# Side-chain replacements in a minibinder against a WGR domain-containing protein

The binder, a 90-residue minibinder, covers a mostly helical surface of a WGR domain-containing protein, where hydrophobic side chains lie among glutamates and glutamines. All structures are computed, and every binding outcome is a prediction drawn from a modelled interface, not a measurement.

Target sequence: MRIISQDGMIDVPYEMIALHECDGKIRMNMAGDTGKGTVLAEYSTEAKARKAMEMLHEAYICFSAYKQMSKEQKKILVEVALENERKAIFGLFQFPADDEVEV

Starting binder: MSKEEKILRVILDAVLQFGKNMSEKSKEELLLRAAEKIVVKYEDKSAEIKEKVLKGFEELTEEFPDVKDSPTVKKGLRLIRKSVEKAKKQ

Predicted structure:
């Protein structure tokens, strides 16, 4: 699954990065990277950042479940999915803007 | 087993596999959306087929014990029951 940064300028594979939250910032590190990590998203509160991480986790659950389904099941699920679930099914998650996160 | 029943089983199994690991809120929304789509899909079917749809959806909700009694899931069940009752009056 591809993770797109909040500003749309960074695109990374979820399976190859470590994500961490501190002080409302969501950062990623790649294997062998010992620095602070690259900012993927920043939120006005830690509660919003945690919610954004929960949204990412839910997207990955949807992606993983969809990927394991038959062609017939996949066709059915596309019809019932909400917009965010549809993006996850296609292997895409972008961190939402600060004002798009409700806690 | 009829063509409609085979299709129903595929739908219900797909919803179960997709939803089983979701959060409680997401499970509720998925089940309501599934009920809404099922009502439309089976709109022109006999009361007998719609009763099988209702039974199948009830069985599906039992696979989600954490949310089966929520107002949202009960709303989904009511939508299907109304569709069954409408078919019986024709």
């Amino acid at each position: 699954m591809r993770i797109i940064s909040q500003d749309g300028m960074i695109d990374v594979p979820y399976e190859m990065i470590a994500l961490h939250e501190c002080d409302g910032k969501i950062r990623m590190n790649m294997a062998g990277d010992t620095g602070k990590g690259t900012v993927l998203a920043e939120y006005s509160t830690e509660a919003k950042a945690r919610k954004a991480m929960e949204m990412l986790h839910e997207a990955y659950i949807c992606f993983s479940a969809y990927k394991q389904m038959s062609k017939e099941q996949k066709k059915i699920l596309v019809e019932v999915a909400l917009e965010n679930e549809r993006k996850a099914i296609f292997g895409l998650f972008q961190f939402p803007a600060d004002d798009e996160v409700e806690v | 087993m009829s063509k409609e029943e085979k299709i129903l089983r595929v739908i219900l199994d797909a919803v179960l596999q997709f939803g089983k690991n979701m959060s409680e809120k997401s499970k509720e929304e998925l089940l309501l959306r599934a009920a809404e789509k099922i009502v439309v899909k089976y709109e022109d079917k006999s009361a007998e087929i719609k009763e099988k749809v209702l039974k199948g959806f009830e069985e599906l909700t039992e696979e989600f014990p954490d949310v089966k009694d929520s107002p949202t899931v009960k709303k989904g069940l009511r939508l299907i029951r109304k569709s069954v009752e409408k078919a019986k009056k024709q």

Each mutant is made from and compared with the incumbent, the best design so far. Its replacements carry forward only if it displaces that design.

## Phe18→Ile

Phe18, in the binder's first helix, rests against target Cys62, Met69, Leu77 and Ile89. Predicted binding after Phe18→Ile is far weaker. No reliable bound arrangement emerges, perhaps because the shorter, branched side chain cannot span this hydrophobic patch.

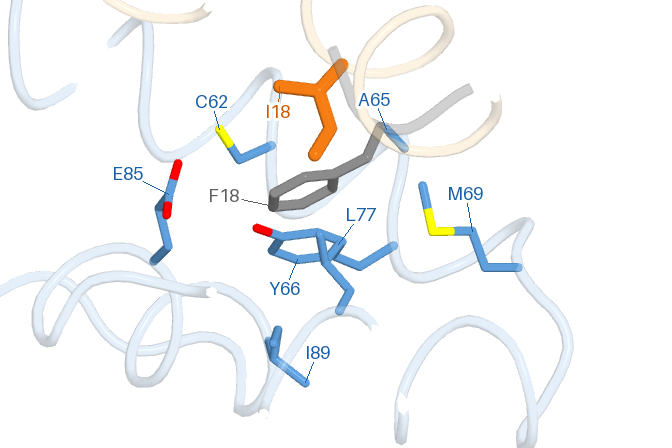
Phe18→Ile near target Cys62, Met69, Leu77 and Ile89, with the old side chain gray, the new one orange and target residues blue. The close-ups each come from a single predicted structure, whose polar contacts are dashed; some don't hold up in repeat predictions, and the text doesn't count them.

## Arg33→Tyr

Arg33, in the binder's second helix, touches target Leu82 and forms a salt bridge with Glu85. Tyrosine here lowers predicted affinity. The binder's placement becomes uncertain, plausibly because a neutral ring cannot preserve the charge pair.

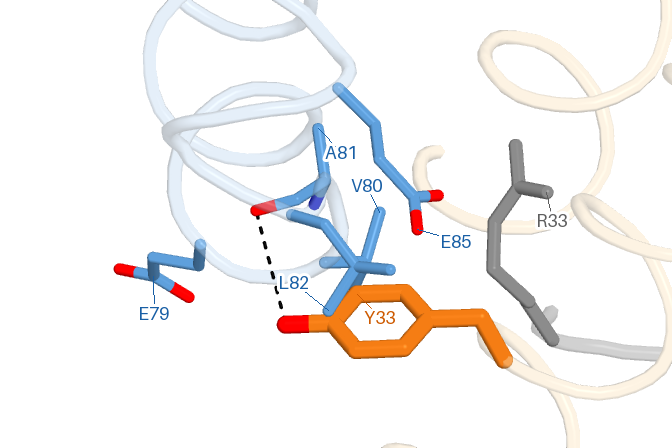
Arg33→Tyr near target Leu82 and Glu85.

## Ile11→Leu, Asp13→Tyr, Ala14→Leu and Val15→Tyr

Along the first helix, Ile11 contacts target Ile76, Asp13 hydrogen-bonds to Gln73, Ala14 meets Gln73 and Leu77, and Val15 grazes Leu77. Next to the incumbent, this mutant is predicted to bind far worse. It has no dependable pose. Three enlarged side chains may crowd the interface, but none is isolated.

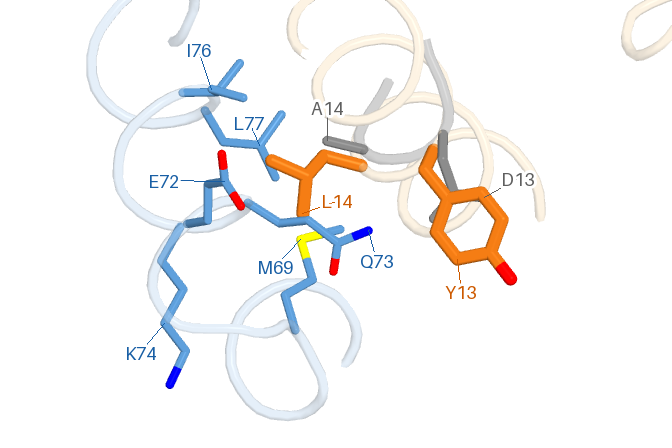
Ala14→Leu and Asp13→Tyr, overlaid on the incumbent's pose, near target Gln73 and Leu77.

## Val10→Ile, Ile11→Val, Val15→Tyr and Arg33→Ala

Binder Val10 touches target Glu72 and shares Ile76 with Ile11, while Val15 skims Leu77 and Arg33 pairs with Glu85. The calculations indicate that these replacements strongly disfavor complex formation. New contacts cannot be assigned, although the deleted charge and the bulky tyrosine are both plausible causes.

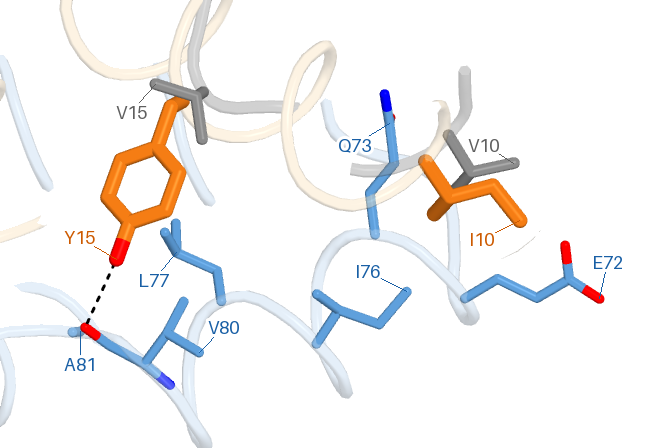
Val10→Ile and Val15→Tyr near target Glu72, Ile76 and Leu77.

## Glu29→Thr and Leu30→Met

On the second helix, Glu29 and Leu30 only brush target Leu82 and Val80, respectively. Relative to the incumbent, the two replacements greatly weaken the modelled association. The pose is unresolved, and such marginal original contacts do not explain the loss.

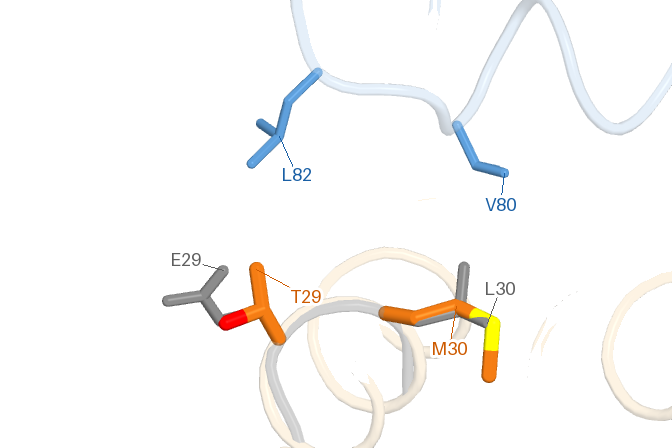
Glu29→Thr and Leu30→Met, overlaid on the incumbent's pose, near target Val80 and Leu82.

## Phe18→Met and Met22→Phe

Binder Phe18 occupies the hydrophobic patch, while Met22, in the loop between the helices, lightly touches target Glu58, Ile61, Cys62 and Glu85. Computed binding after this exchange is weaker. The mutant docks uncertainly, suggesting that a ring in the loop does not substitute for one at position 18.

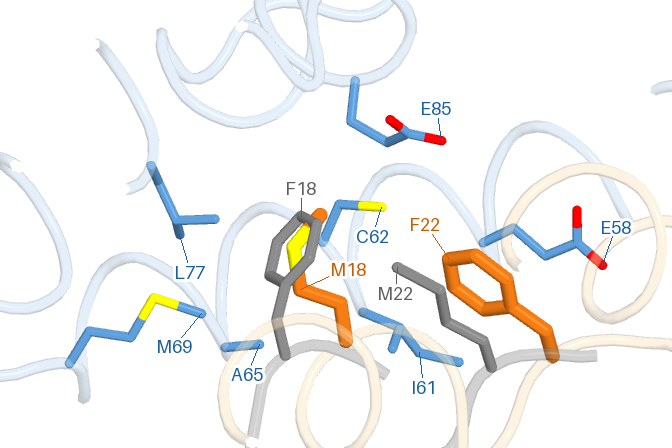
Phe18→Met and Met22→Phe near target Glu58, Cys62, Met69 and Glu85.

## Arg33→Glu

This replacement reverses the charge of the binder residue that pairs with target Glu85 and leans on Leu82. It lowers predicted affinity. No trustworthy pose results. As with tyrosine, the missing positive charge is a likely cause, here possibly joined by repulsion.

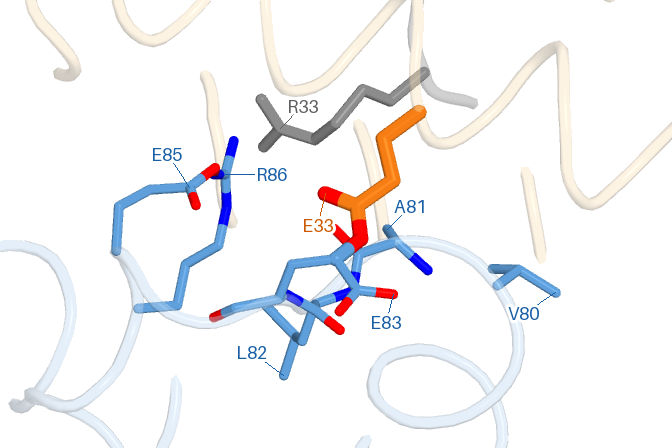
Arg33→Glu near target Leu82, Glu83 and Glu85.

## Ala14→Asn and Val15→Gln

Binder Ala14 lies against target Gln73 and Leu77, with Val15 just reaching Leu77. Next to the incumbent, the double mutant is expected to bind far worse. Its contacts are undetermined, but larger, polar amides may be costly to bury beside a leucine.

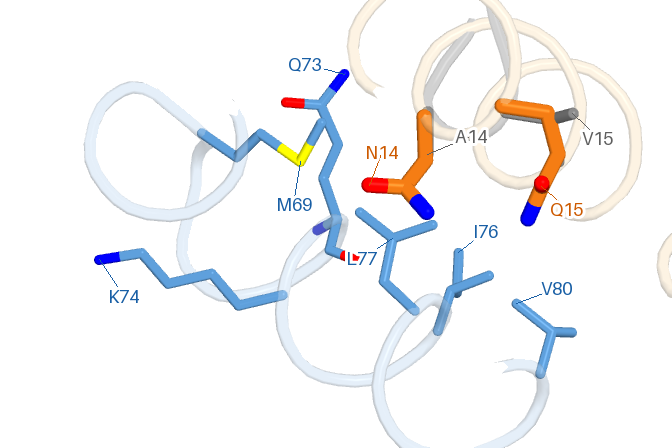
Ala14→Asn and Val15→Gln, overlaid on the incumbent's pose, near target Gln73 and Leu77.

## Lys37→Phe

Lys37, on the second helix, contacts target Val80. The calculations indicate that phenylalanine here favors complex formation, and this mutant becomes the incumbent. Phe37 lies against both Glu79 and Val80, and binder Phe18 gains contact with target Glu85. The ring probably covers the nonpolar surface around Val80 better than a flexible, charged lysine.

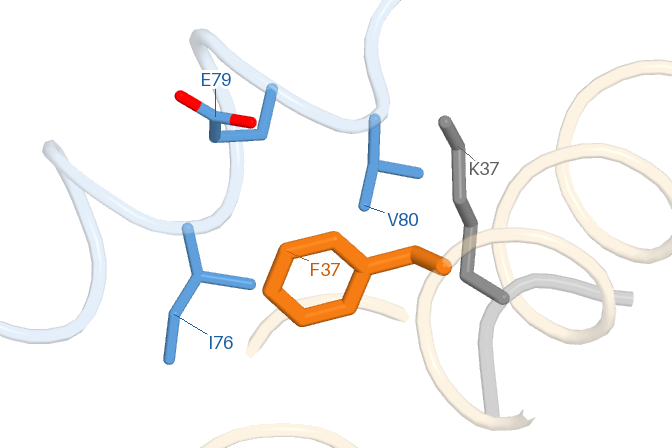
Lys37→Phe near target Ile76, Glu79 and Val80.

## Phe18→Lys and Leu30→Phe

Binder Phe18 now touches target Cys62, Met69, Leu77, Glu85 and Ile89, whereas Leu30 scarcely reaches Val80. Relative to the incumbent, replacing both greatly weakens the predicted association. The binder cannot be placed reliably. Burying a charge in the hydrophobic patch is a likely penalty, though Phe30 may contribute.

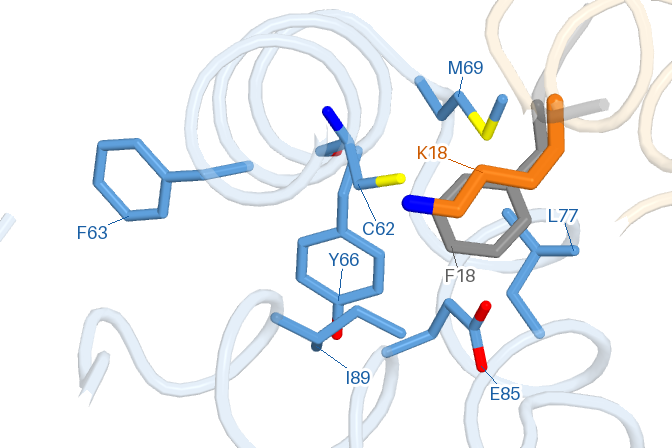
Phe18→Lys, overlaid on the incumbent's pose, near target Cys62, Met69, Leu77 and Ile89.

## Gln17→Met

Gln17, on the first helix, makes glancing contact with target Ala65 and Met69. Predicted binding after Gln17→Met is weaker. Met17 settles against Met69, but binder Asp13 loses its hydrogen bond to target Gln73, which may cost more than the added packing returns.

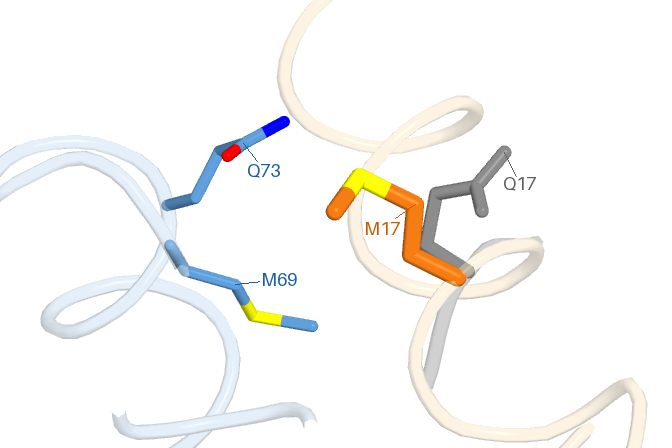
Gln17→Met near target Met69 and Gln73.

## Val15→Ile and Phe37→Met

Binder Val15 grazes target Leu77, and Phe37 covers Glu79 and Val80. These replacements leave predicted affinity about unchanged, so the incumbent stays. Ile15 reaches Val80, and Met37 touches Ile76 and Val80. Binder Arg33 recovers the Glu85 salt bridge, absent in the incumbent, but leaves Val80, while binder Glu29 leaves Leu82. The gains and losses appear to cancel.

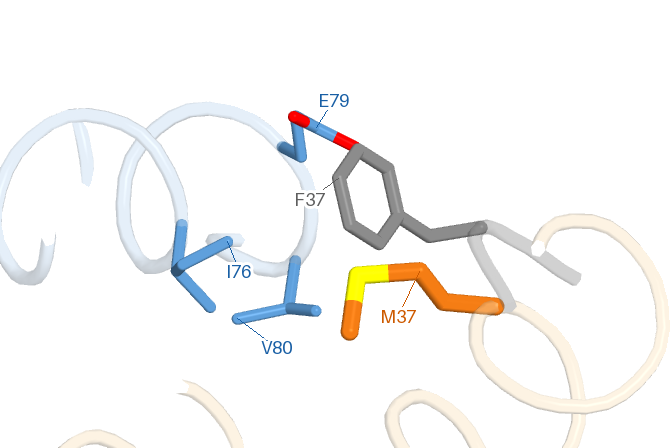
Phe37→Met near target Ile76, Glu79 and Val80.

## Met22→Arg and Lys27→Gln

In the incumbent, Met22 rests on target Cys62 and Glu85, while Lys27 on the second helix has no persistent partner. The double mutant is predicted to bind better and becomes the incumbent.

Arg22 forms salt bridges with target Glu58 and Glu85 and lies along Ile61 and Cys62. Binder Arg33 regains its Glu85 bridge and Val10 reaches Gln73, although the binder loses some packing against Leu77, Val80 and Leu82. Arginine's long, positively tipped chain plausibly suits this acidic site, but its effect is not separated from that of Gln27.

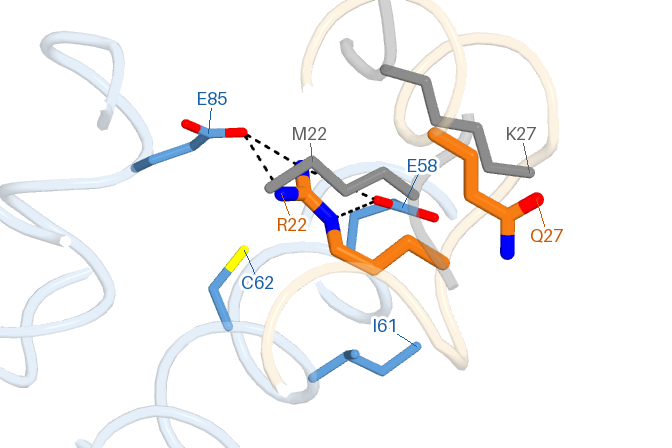
Met22→Arg and Lys27→Gln, shown with target Glu58, Ile61, Cys62 and Glu85.

## Asp13→Asn, Phe18→Trp, Leu30→Ile and Phe37→Ser

Binder Asp13 hydrogen-bonds to target Gln73, Phe18 fills the hydrophobic patch, Leu30 skims Val80, and Phe37 covers Glu79 and Val80. The calculations indicate that this combination strongly disfavors complex formation. No clear pose emerges. Tryptophan may be too large for its site, and serine too small to cover Val80.

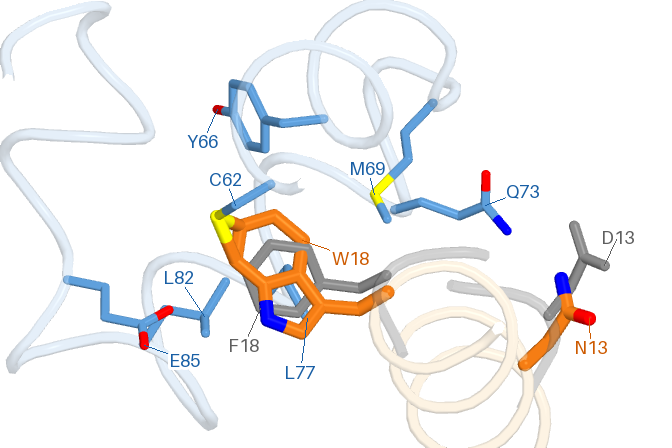
Phe18→Trp and Asp13→Asn near target Cys62, Met69, Gln73 and Leu77.

## Ile11→Thr

Binder Ile11 sits against target Ile76. Relative to the incumbent, threonine leaves the modelled association essentially unaltered, and the mutant is not adopted. Thr11 keeps the contact and binder Phe37 also reaches Ile76, so a smaller branched side chain seems sufficient.

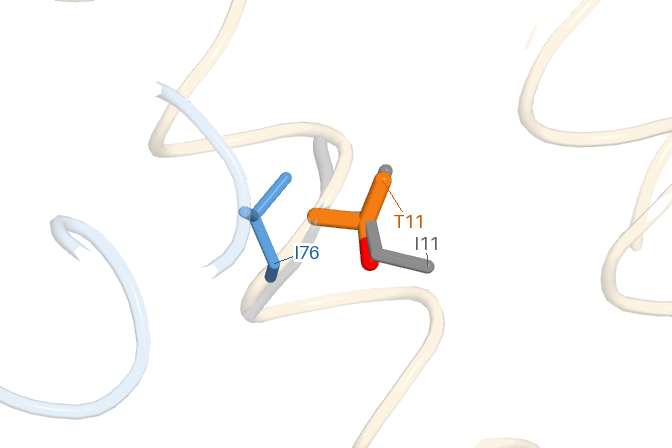
Ile11→Thr beside target Ile76.

## Asp13→Ser, Ala14→Val, Ser23→Ala and Ala34→Met

Binder Asp13 and Ala14 both engage target Gln73, the Ser23 backbone hydrogen-bonds to Glu58, and Ala34 just reaches Val80. Predicted binding after these replacements is far weaker. The bound geometry is uncertain. Crowding at either former alanine, or loss of the aspartate's hydrogen bond, could be responsible.

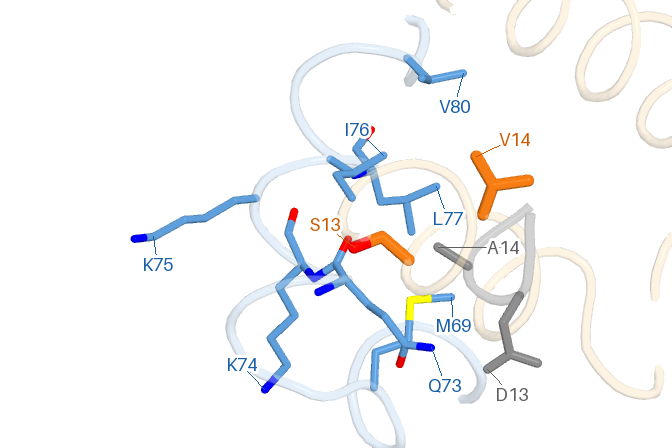
Ala14→Val and Asp13→Ser, overlaid on the incumbent's pose, near target Gln73 and Leu77.

## Arg22→Thr

Binder Arg22 bridges target Glu58 and Glu85 while touching Ile61 and Cys62. Threonine here sharply lowers predicted affinity. Thr22 only grazes Glu58 and Cys62, and binder Arg33 loses its salt bridge too. New contacts from binder Asn21, Ser26 and Glu29 do not compensate. This single replacement supports the inference that arginine's reach and charge both matter here.

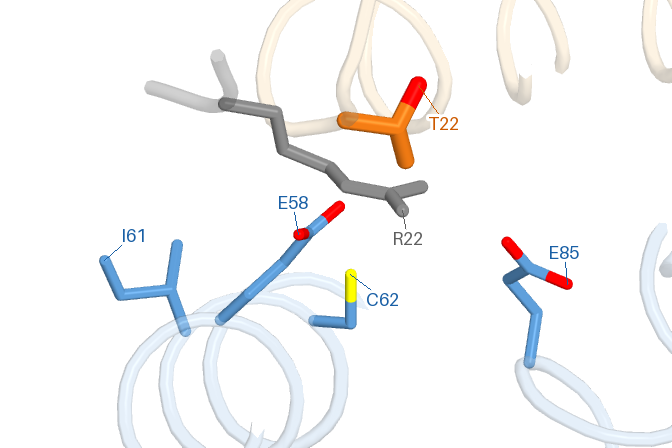
Arg22→Thr near target Glu58, Ile61, Cys62 and Glu85.

## Ile11→Thr and Lys41→Glu

Binder Ile11 touches target Ile76, while Lys41 on the second helix makes no lasting contact. Next to the incumbent, this mutant is predicted to bind worse. Thr11 retains Ile76, and Glu41 finds no partner. Amid shifts in packing, binder Arg33 loses its Glu85 salt bridge and a hydrogen bond to the target's Val80 backbone. Because Ile11→Thr alone is neutral, the charge reversal is the likely cause, perhaps through repulsion from the acidic surface.

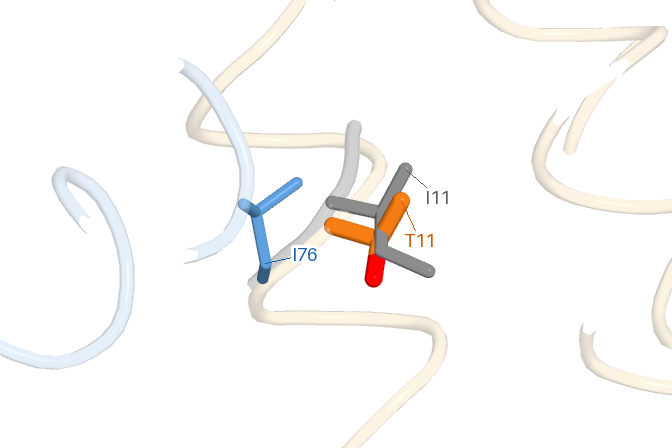
Ile11→Thr next to target Ile76.

## Ile7→Phe, Val10→Thr, Ile11→Thr and Gln17→Met

On the first helix, Ile7 has no regular partner, Val10 touches target Glu72, Gln73 and Ile76, Ile11 meets Ile76, and Gln17 brushes Ala65 and Met69. The calculations indicate that these replacements together favor complex formation, and the mutant becomes the incumbent.

Phe7 reaches Ile76, both threonines preserve their predecessors' contacts, and Met17 lies against target Gln68 and Met69. Binder Phe37 adds contact with Ile76, and Lys41 forms a salt bridge with target Glu79. Fuller burial of Ile76 may explain the gain, but no single replacement can be credited. Gln17→Met alone is unfavorable in an earlier incumbent, so it may either depend on its neighbors or be offset by them.

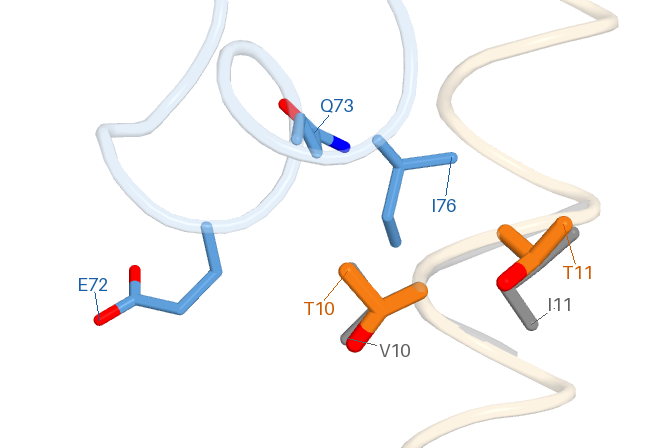
Val10→Thr and Ile11→Thr near target Glu72, Gln73 and Ile76.

## The resulting design and the target's preferences

This last mutant is the best overall and is predicted to bind far better than the starting design. It carries Ile7→Phe, Val10→Thr, Ile11→Thr, Gln17→Met, Met22→Arg, Lys27→Gln and Lys37→Phe.

Final binder: MSKEEKFLRTTLDAVLMFGKNRSEKSQEELLLRAAEFIVVKYEDKSAEIKEKVLKGFEELTEEFPDVKDSPTVKKGLRLIRKSVEKAKKQ

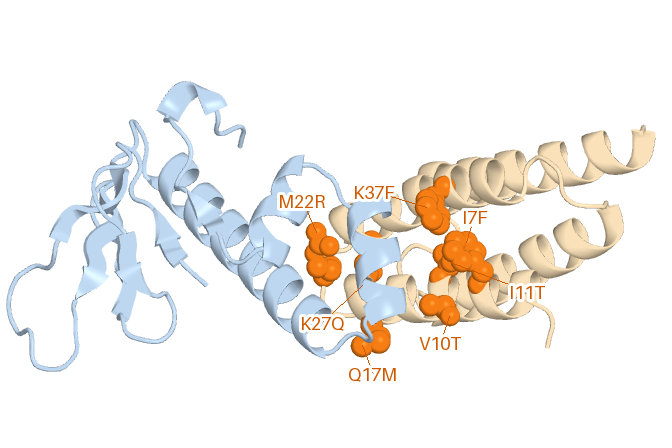
The final complex, with the target pale blue, the binder pale orange and side chains that differ from the start as orange spheres.

The predictions favor a hydrophobic center flanked by positive charge. Binder Phe18 covers target Cys62, Met69, Leu77 and Ile89, and every mutant that replaces it fares worse. Position 37 suits a large nonpolar side chain over target Val80, and in the final design it joins Phe7, Thr10 and Thr11 around Ile76. For the target's glutamates, the predictions favor long basic side chains: Arg22 for Glu58 and Glu85, Arg33 for Glu85, and Lys41 for Glu79. Binder Ser26 and the Ser23 backbone add hydrogen bonds to Glu58.

The predictions argue against shortening Arg22, removing the charge at position 33, or placing an acid at 41. They also favor keeping Ala14 small and leaving Leu30 in place, although that evidence comes only from combined replacements.